# Substitutions in a minibinder against a pyrophosphokinase

The target is 2-amino-4-hydroxy-6-hydroxymethyldihydropteridine pyrophosphokinase from Ignavibacterium.

Target sequence: MSHEQHTAFIGIGSNLGNRIENIRKAVNLINETEGIQLLAVSSVYESLPFGNHNQQNFYNAVIKIQTNLTPFKLFELLKKFELMLGRIHRAHWGPREIDLDILLFNNLILSDDVLTLPHKEMHLRDFVLLPLAEIDRKVIHPVYKLTADQLLNKIKDRTIISKIDEKILKEEKEIG

Starting binder: SMEEFQEEFDELLLEFMSTKKKGELTPEKYAYFRREFKKLLEKIFPGDEKEVKEMFDLVFNFQ

The predicted pose of the binder on its target:
């Protein structure tokens, strides 16, 4: 692990099963990871699925973390969590629709076969930009040099339809 | 049901991660987690030794 502390933002999405509980489990696992500290958690937003409209609506959120993990180690961790959380079918595994994406890692610009930072489509996604702006109004996209609010203003076809009243963290949980 | 076994796996995973982060993972607790994960994975993936091994390695070779 790196000895340096980094700031990262993680996009979380779920459109299958108990969507709010899927997001809660993922956030809890991330926060319980050695070398990770949860700094902020957005509200949950409901959005229409992009492209194929035969799917359930997504619940989306963004979290801010502090971590000493490298970007690739964090990526591996999140992909392992996607694999481990909630499988029911398909050769005794069904996909549980939880998506965990690194949106930003410090101001790093990285293009690799496996990992692209900033997330290559975050600037096009209202369901990423709105919760991101909620938890950090000052963060700048290092390629476009714009805040999440400024990028959100460029989106003409919005998919968010509601803000969900249920909270990811119950009121007694510490954010530290 | 397989859904119930998966939920037990998810809860056990969170407990394991929390115990490790708190520095409370004694050799006895580690052995307990290894046994319980193995049992649950074999219930979730009956007869699928490859998948059981892959998931077990994900849990215990994590980091």
């Amino acid at each position: 692990m790196s000895h340096e502390q980094h700031t990262a933002f993680i996009g979380i999405g779920s459109n299958l099963g108990n969507r709010i509980e899927n997001i809660r489990k993922a956030v809890n696992l991330i926060n319980e990871t050695e070398g990770i500290q949860l700094l902020a958690v957005s509200s949950v937003y409901e959005s229409l699925p992009f492209g194929n409209h035969n799917q359930q609506n997504f619940y989306n959120a963004v979290i801010k973390i502090q971590t000493n993990l490298t970007p690739f180690k964090l990526f591996e961790l999140l992909k392992k969590f996607e694999l481990m959380l909630g499988r029911i079918h398909r050769a005794h595994w069904g996909p549980r629709e939880i998506d965990l994406d690194i949106l930003l890692f410090n101001n790093l610009i990285l293009s690799d076969d496996v990992l692209t930072l900033p997330h290559k489509e975050m600037h096009l996604r209202d369901f990423v930009l709105l919760p991101l702006a909620e938890i950090d109004r000052k963060v700048i996209h290092p390629v476009y040099k714009l805040t999440a609010d400024q990028l959100l203003n460029k989106i003409k076809d919005r998919t968010i339809i509601s803000k969900i009243d249920e909270k990811i963290l119950k009121e007694e949980k510490e954010i530290g | 049901s397989m859904e119930e076994f998966q939920e037990e796996f998810d809860e056990l995973l969170l407990e394991f991660m929390s115990t490790k982060k708190k520095g409370e993972l004694t050799p006895e607790k580690y052995a307990y987690f290894r046994r319980e994960f193995k049992k649950l994975l074999e219930k979730i993936f009956p007869g699928d030794e490859k998948e059981v091994k892959e998931m077990f390695d994900l849990v215990f070779n994590f980091q």

All structures and outcomes described here are computed predictions that no measurement has verified.

## Trial 1: K21E

K21, in binder helix 1, hydrogen-bonds to the backbone of target N31 and I36 and rests against E32. With K21E, would the binder hold on more firmly?

Prediction: No, less firmly. The variant cannot be placed reliably on the target. Glutamate cannot donate lysine's hydrogen bonds and is probably repelled by target E32. The starting design remains the incumbent, the best so far.

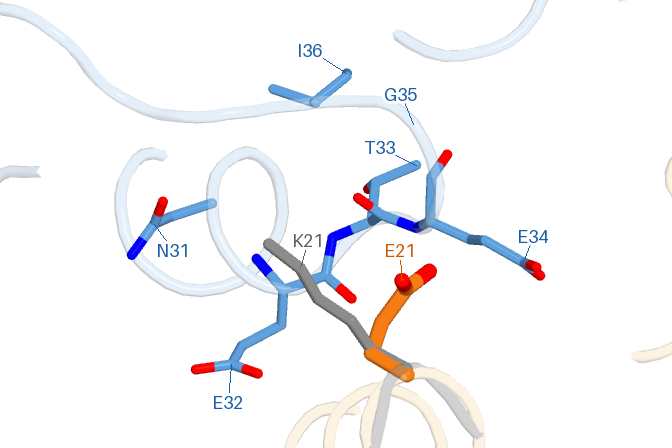
K21E overlaid on the earlier pose, with the old side chain gray, the new one orange and target N31 through I36 blue. Dashes in these pictures mark polar contacts in a single prediction; the text follows the consensus of the predictions, so the two can differ.

## Trial 2: F62E

F62, in the binder's tail, lies against target L77, K80, F81 and M84. Does the F62E variant bind better or worse than the incumbent?

Prediction: Better; modelled binding improves. E62 makes no lasting contact, but binder N61 gains a hydrogen bond to target K80. The contacts do not fully explain why giving up the ring helps. F62E is carried forward.

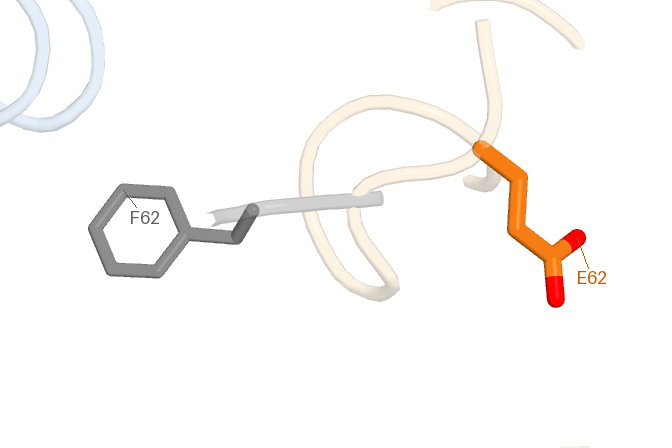
F62E, with the old binder overlaid on the new pose and no target residue near enough to show.

## Trial 3: F9V

F9, in binder helix 1, touches target I88. How does F9V affect the bound state?

Prediction: The bound state is destabilised. V9 still reaches target I88, but the smaller side chain probably buries less nonpolar surface. F9 stays.

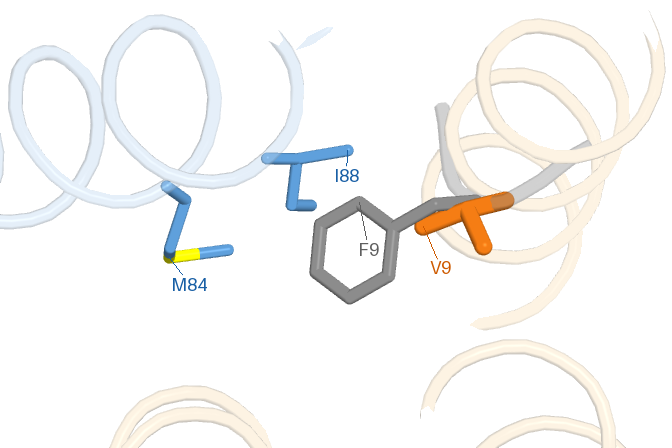
F9V beside target M84 and I88.

## Trial 4: N61S

N61, in the binder's tail, hydrogen-bonds to target K80. Does binding go down after N61S?

Prediction: No, it stays about level. S61 bonds to target K80 through both side chain and backbone, so a smaller polar residue seems to serve as well. The incumbent stands.

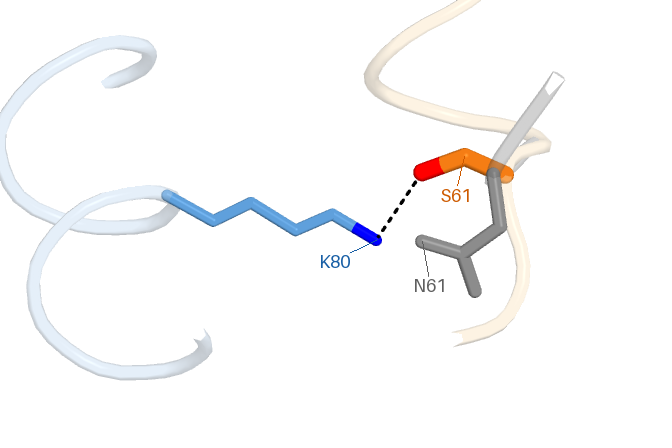
N61S beside target K80.

## Trial 5: N61E

N61E puts an acid in place of that same hydrogen-bond partner of target K80. Is it likely to make the binder stickier?

Prediction: No, likely unchanged. E61 only grazes target K80, and binder F9 loses contact with target I88. No salt bridge forms, perhaps because the tail is mobile. N61 stays.

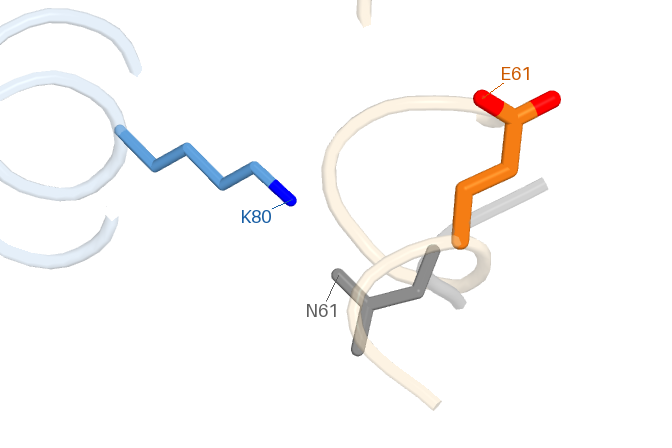
N61E beside target K80.

## Trial 6: L13E

L13, in binder helix 1, nestles against target L29 and M84. Would L13E give a firmer hold?

Prediction: No, a far weaker one. No dependable binding arrangement emerges. Burying a charge between two nonpolar side chains probably strips it of water without offering a partner in return. L13 is kept.

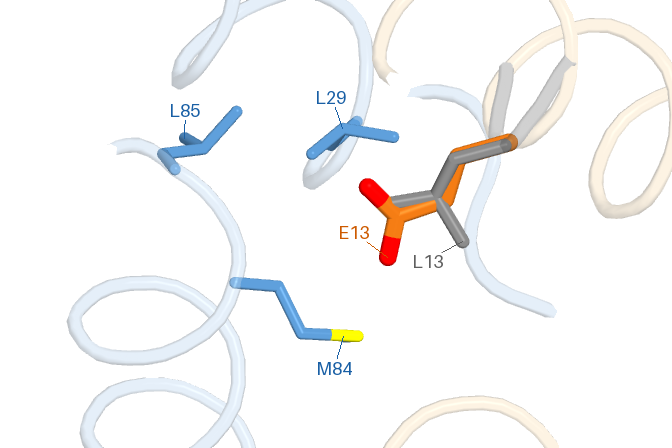
L13E overlaid on the earlier pose, near target L29, M84 and L85.

## Trial 7: M55V

M55, in binder helix 3, contacts target M84 and R87. Is M55V a better or worse binder than the incumbent?

Prediction: Far worse; computed binding drops sharply. The variant's placement is uncertain. Valine lacks methionine's reach and is less suited to a helix, and either could contribute. M55 stays.

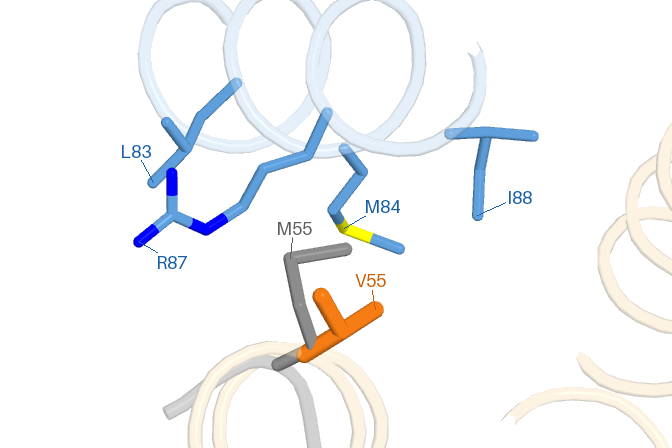
M55V with target L83, M84, R87 and I88.

## Trial 8: V59E

V59, in binder helix 3, only brushes target K80 and M84. What does V59E do to the bound state?

Prediction: It is strongly destabilised, and the binder has no reliable position. Such light contacts do not explain so large a loss, though valine may support the binder's own packing. The incumbent stands.

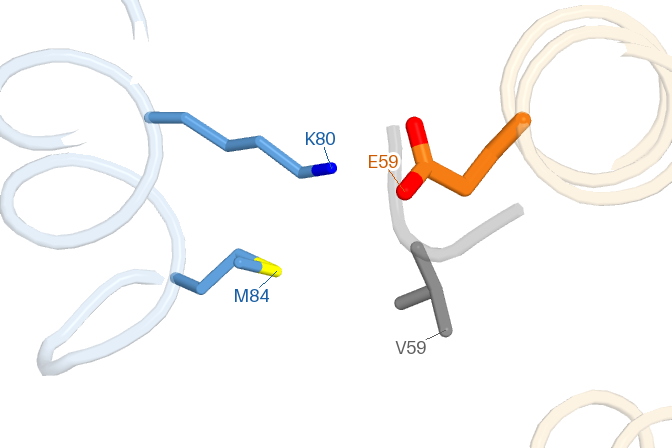
V59E overlaid on the earlier pose, near target K80 and M84.

## Trial 9: L58D

L58, in binder helix 3, lies against target K80, L83 and M84, with a backbone hydrogen bond to K80. Does binding fall with L58D?

Prediction: Yes, it falls. D58 keeps the backbone bond and forms a salt bridge with target R87, but loses leucine's packing. Binder V59 now meets target M84, while binder L14 leaves target E32. The charge pair apparently cannot replace the nonpolar contact, and L58 stays.

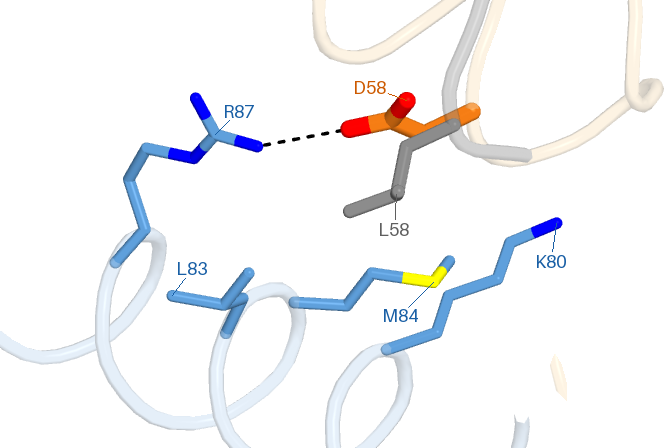
L58D with target K80, L83, M84 and R87.

## Trial 10: M17I

M17, in binder helix 1, touches target T33 and F81. Is M17I likely to be stickier?

Prediction: No, likely less sticky. I17 keeps target F81 but exchanges T33 for E32. Isoleucine is also nonpolar, so its branching close to the backbone may be what fits poorly. The incumbent is unchanged.

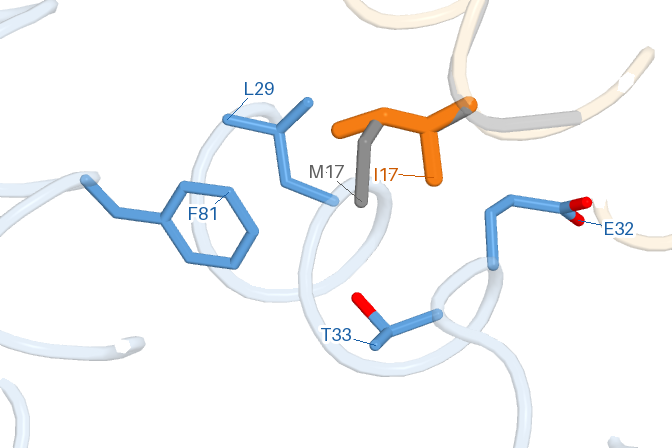
M17I with target L29, E32, T33 and F81.

## Trial 11: F9D

The ring of binder F9 rests on target I88. Would the binder grip more firmly with F9D?

Prediction: No, far less firmly. The variant has no trustworthy placement. Together with F9V, this suggests that shrinking the side chain is costly, and making it both small and charged is costlier still. F9 is retained.

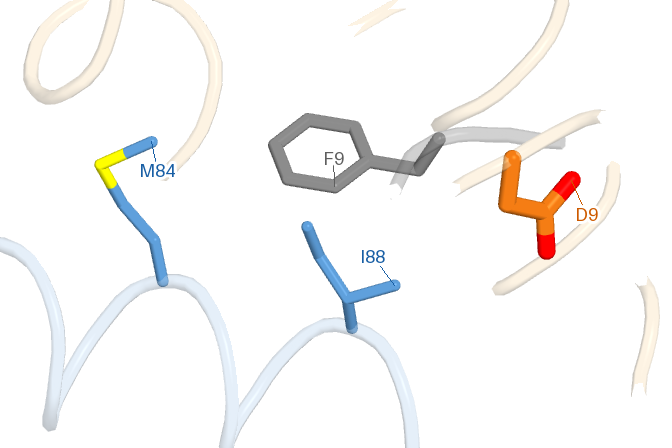
F9D beside target M84 and I88.

## Trial 12: E51I

E51, in binder helix 3, forms a salt bridge with target R87 and both touches and hydrogen-bonds to H92. Does E51I bind better or worse than the incumbent?

Prediction: Much worse; expected binding drops steeply, and no clear bound arrangement is found. Isoleucine can make neither polar interaction, which probably accounts for the loss. E51 stays.

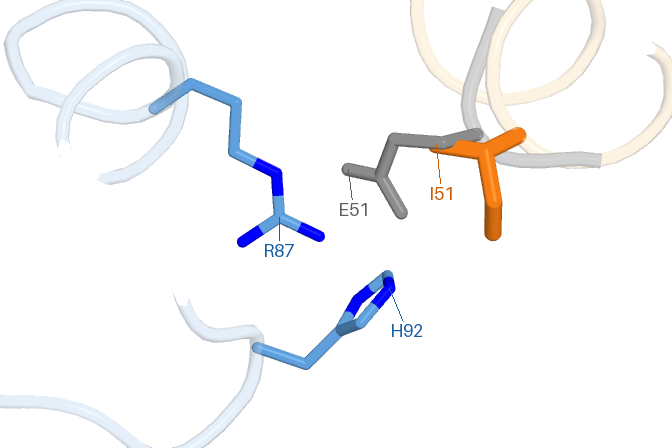
E51I overlaid on the earlier pose, near target R87 and H92.

## Trial 13: D10Y

D10, in binder helix 1, leans on target K25 and forms a salt bridge with it. What is the impact of D10Y on the bound state?

Prediction: It is greatly stabilised. Y10 gives up the salt bridge but lies against target K25 and L29 and hydrogen-bonds to N28. Binder Q6 trades packing against target I88 for a hydrogen bond to H89. Binder M17 gains target L29 and E32, while binder M55 loses target R87.

Tyrosine probably suits this spot because its ring extends the nonpolar contact while its hydroxyl can serve a polar neighbour. D10Y joins F62E in the incumbent.

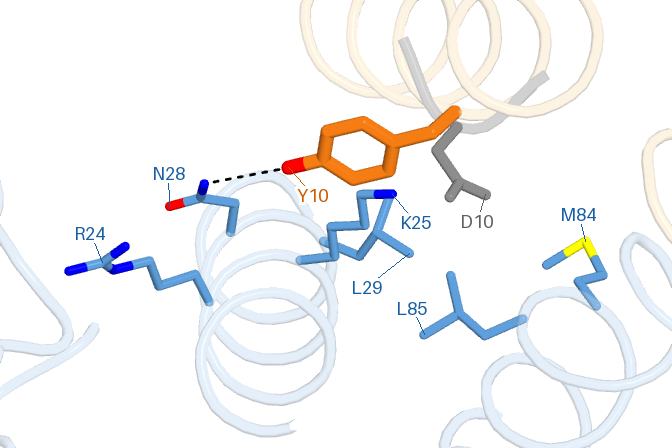
D10Y with target R24, K25, N28, L29, M84 and L85.

## Trial 14: K21E

In the new incumbent, binder K21 bonds to the backbone of target N31 and I36 and touches E32, T33 and E34. Does K21E lower binding in this setting?

Prediction: Yes, by a large margin. E21 touches only target E34. Binder S18 loses its hydrogen bond to target E32, and binder F45 and E51 both leave target A91. As in trial 1, lost hydrogen bonds and charge repulsion are the likely causes. K21 is kept.

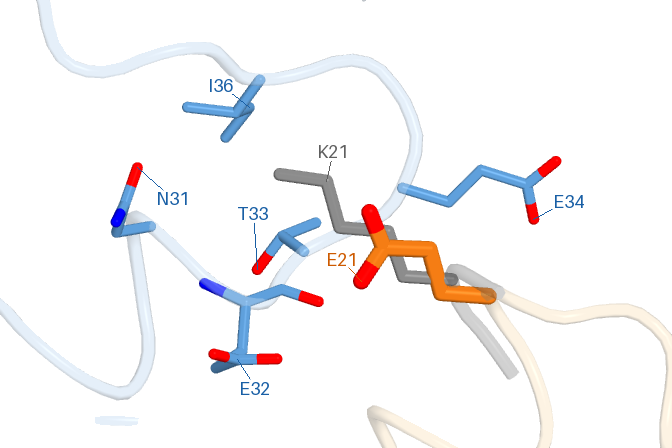
K21E with target N31, E32, T33, E34 and I36.

## Trial 15: M17L

Binder M17 now contacts target L29, E32, T33 and F81. Is M17L likely to make the binder stickier?

Prediction: Yes, likely stickier. L17 keeps all those partners except T33, so added contacts are not the explanation. Leucine is less flexible than methionine and, unlike isoleucine, branches away from the backbone, which may suit this helical site. M17L is carried forward.

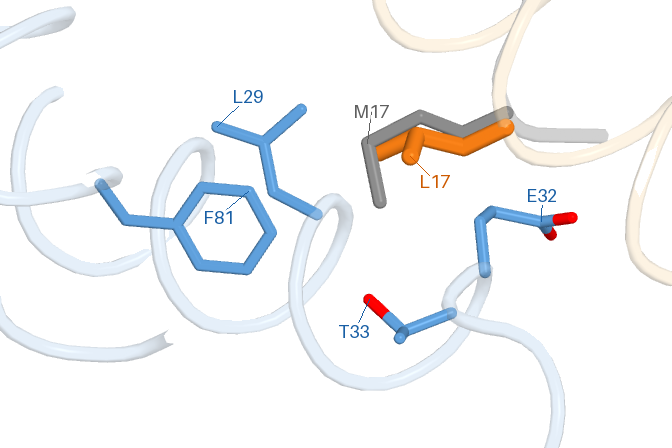
M17L with target L29, E32, T33 and F81.

## Trial 16: Q6L

Q6, in binder helix 1, hydrogen-bonds to the backbone of target I88 and to H89, which it also rests against. Would Q6L tighten the hold?

Prediction: No, it would loosen it. L6 touches target I88, H92 and W93, and binder M2 gains target H92, while binder E51 loses target A91. The new packing apparently does not repay the lost hydrogen bonds. Q6 stays.

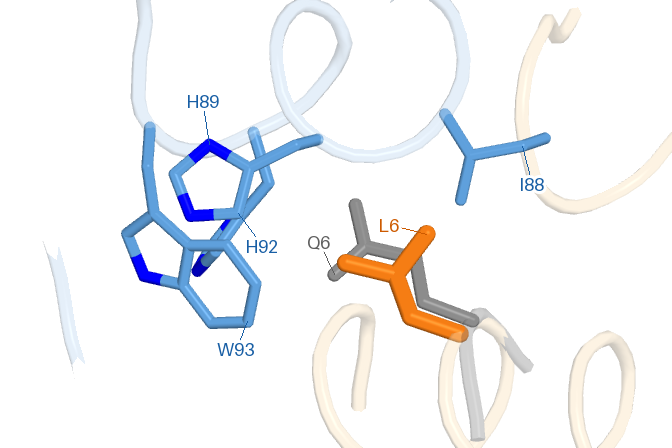
Q6L with target I88, H89, H92 and W93.

## Trial 17: E54F

E54, in binder helix 3, makes a salt bridge with target R87. Does E54F bind better or worse than the incumbent?

Prediction: Neither; it is about the same. F54 lies against target R87, and contact between ring and arginine may offset the lost charge pair. The incumbent keeps E54.

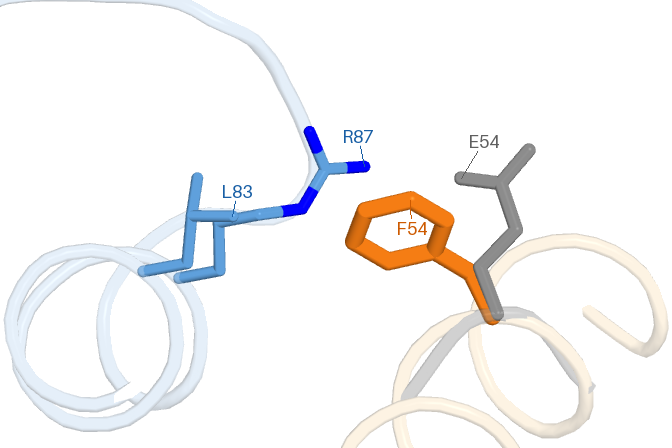
E54F beside target L83 and R87.

## Trial 18: F5Y

F5, in binder helix 1, has no persistent contact with the target. How does F5Y change the bound state?

Prediction: It is essentially unaltered. Y5 finds no stable partner on the target either, so the added hydroxyl probably has little to contribute. The substitution is not kept.

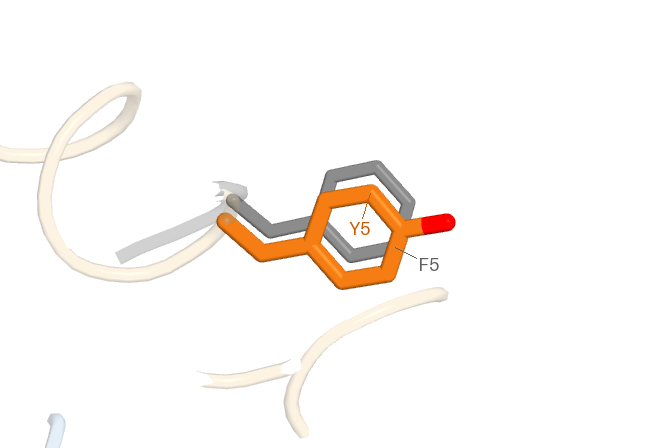
F5Y, with no target residue near enough to show.

## Trial 19: K20R

K20, in binder helix 1, makes only glancing contact with target E34. Does binding decline after K20R?

Prediction: No, it stays roughly level. R20 likewise just skims target E34, and binder F45 loses contact with target A91. Exchanging positive residues at the rim seems to matter little. K20 stays.

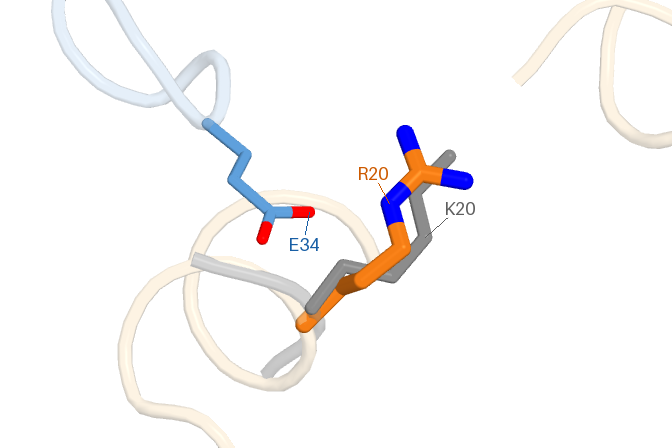
K20R beside target E34.

## What this target wants from a binder

The best design overall carries D10Y/M17L/F62E and is predicted to bind far better than the start.

Final binder: SMEEFQEEFYELLLEFLSTKKKGELTPEKYAYFRREFKKLLEKIFPGDEKEVKEMFDLVFNEQ

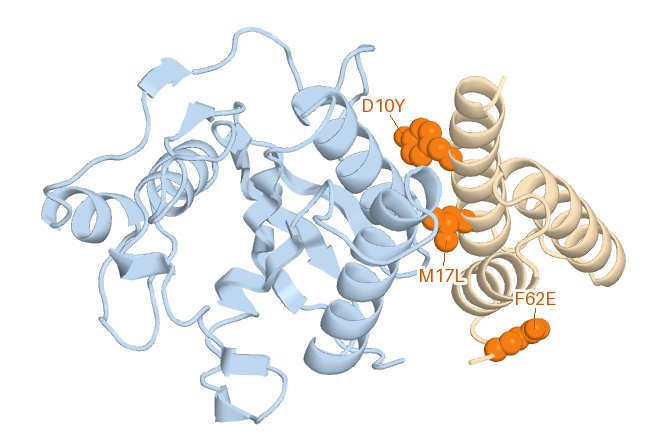
The final complex, with the target pale blue, the binder pale orange and the D10Y/M17L/F62E side chains as orange spheres.

The predictions favor a nonpolar centre, in which binder F9, L13, L14, L17, M55 and L58 cover target L29, F81, L83, M84 and I88. Shape appears to matter: phenylalanine is preferred to valine at binder position 9, methionine to valine at 55, and leucine to methionine or isoleucine at 17. At position 10, a tyrosine that both packs and hydrogen-bonds is strongly favored over a salt-bridging aspartate.

Around that centre, they favor matched polar partners: binder K21 for the backbone of target N31 and I36, binder Q6 for target H89 and the I88 backbone, and binder E51 for target R87. Binder positions 5, 20, 54 and 61 tolerate the substitutions tried, and position 62 fares better with glutamate than phenylalanine.

The changes to avoid in the binder, by these predictions, are acids at 9, 13, 21, 58 and 59, and nonpolar replacements that remove the polar bonds at 6 and 51.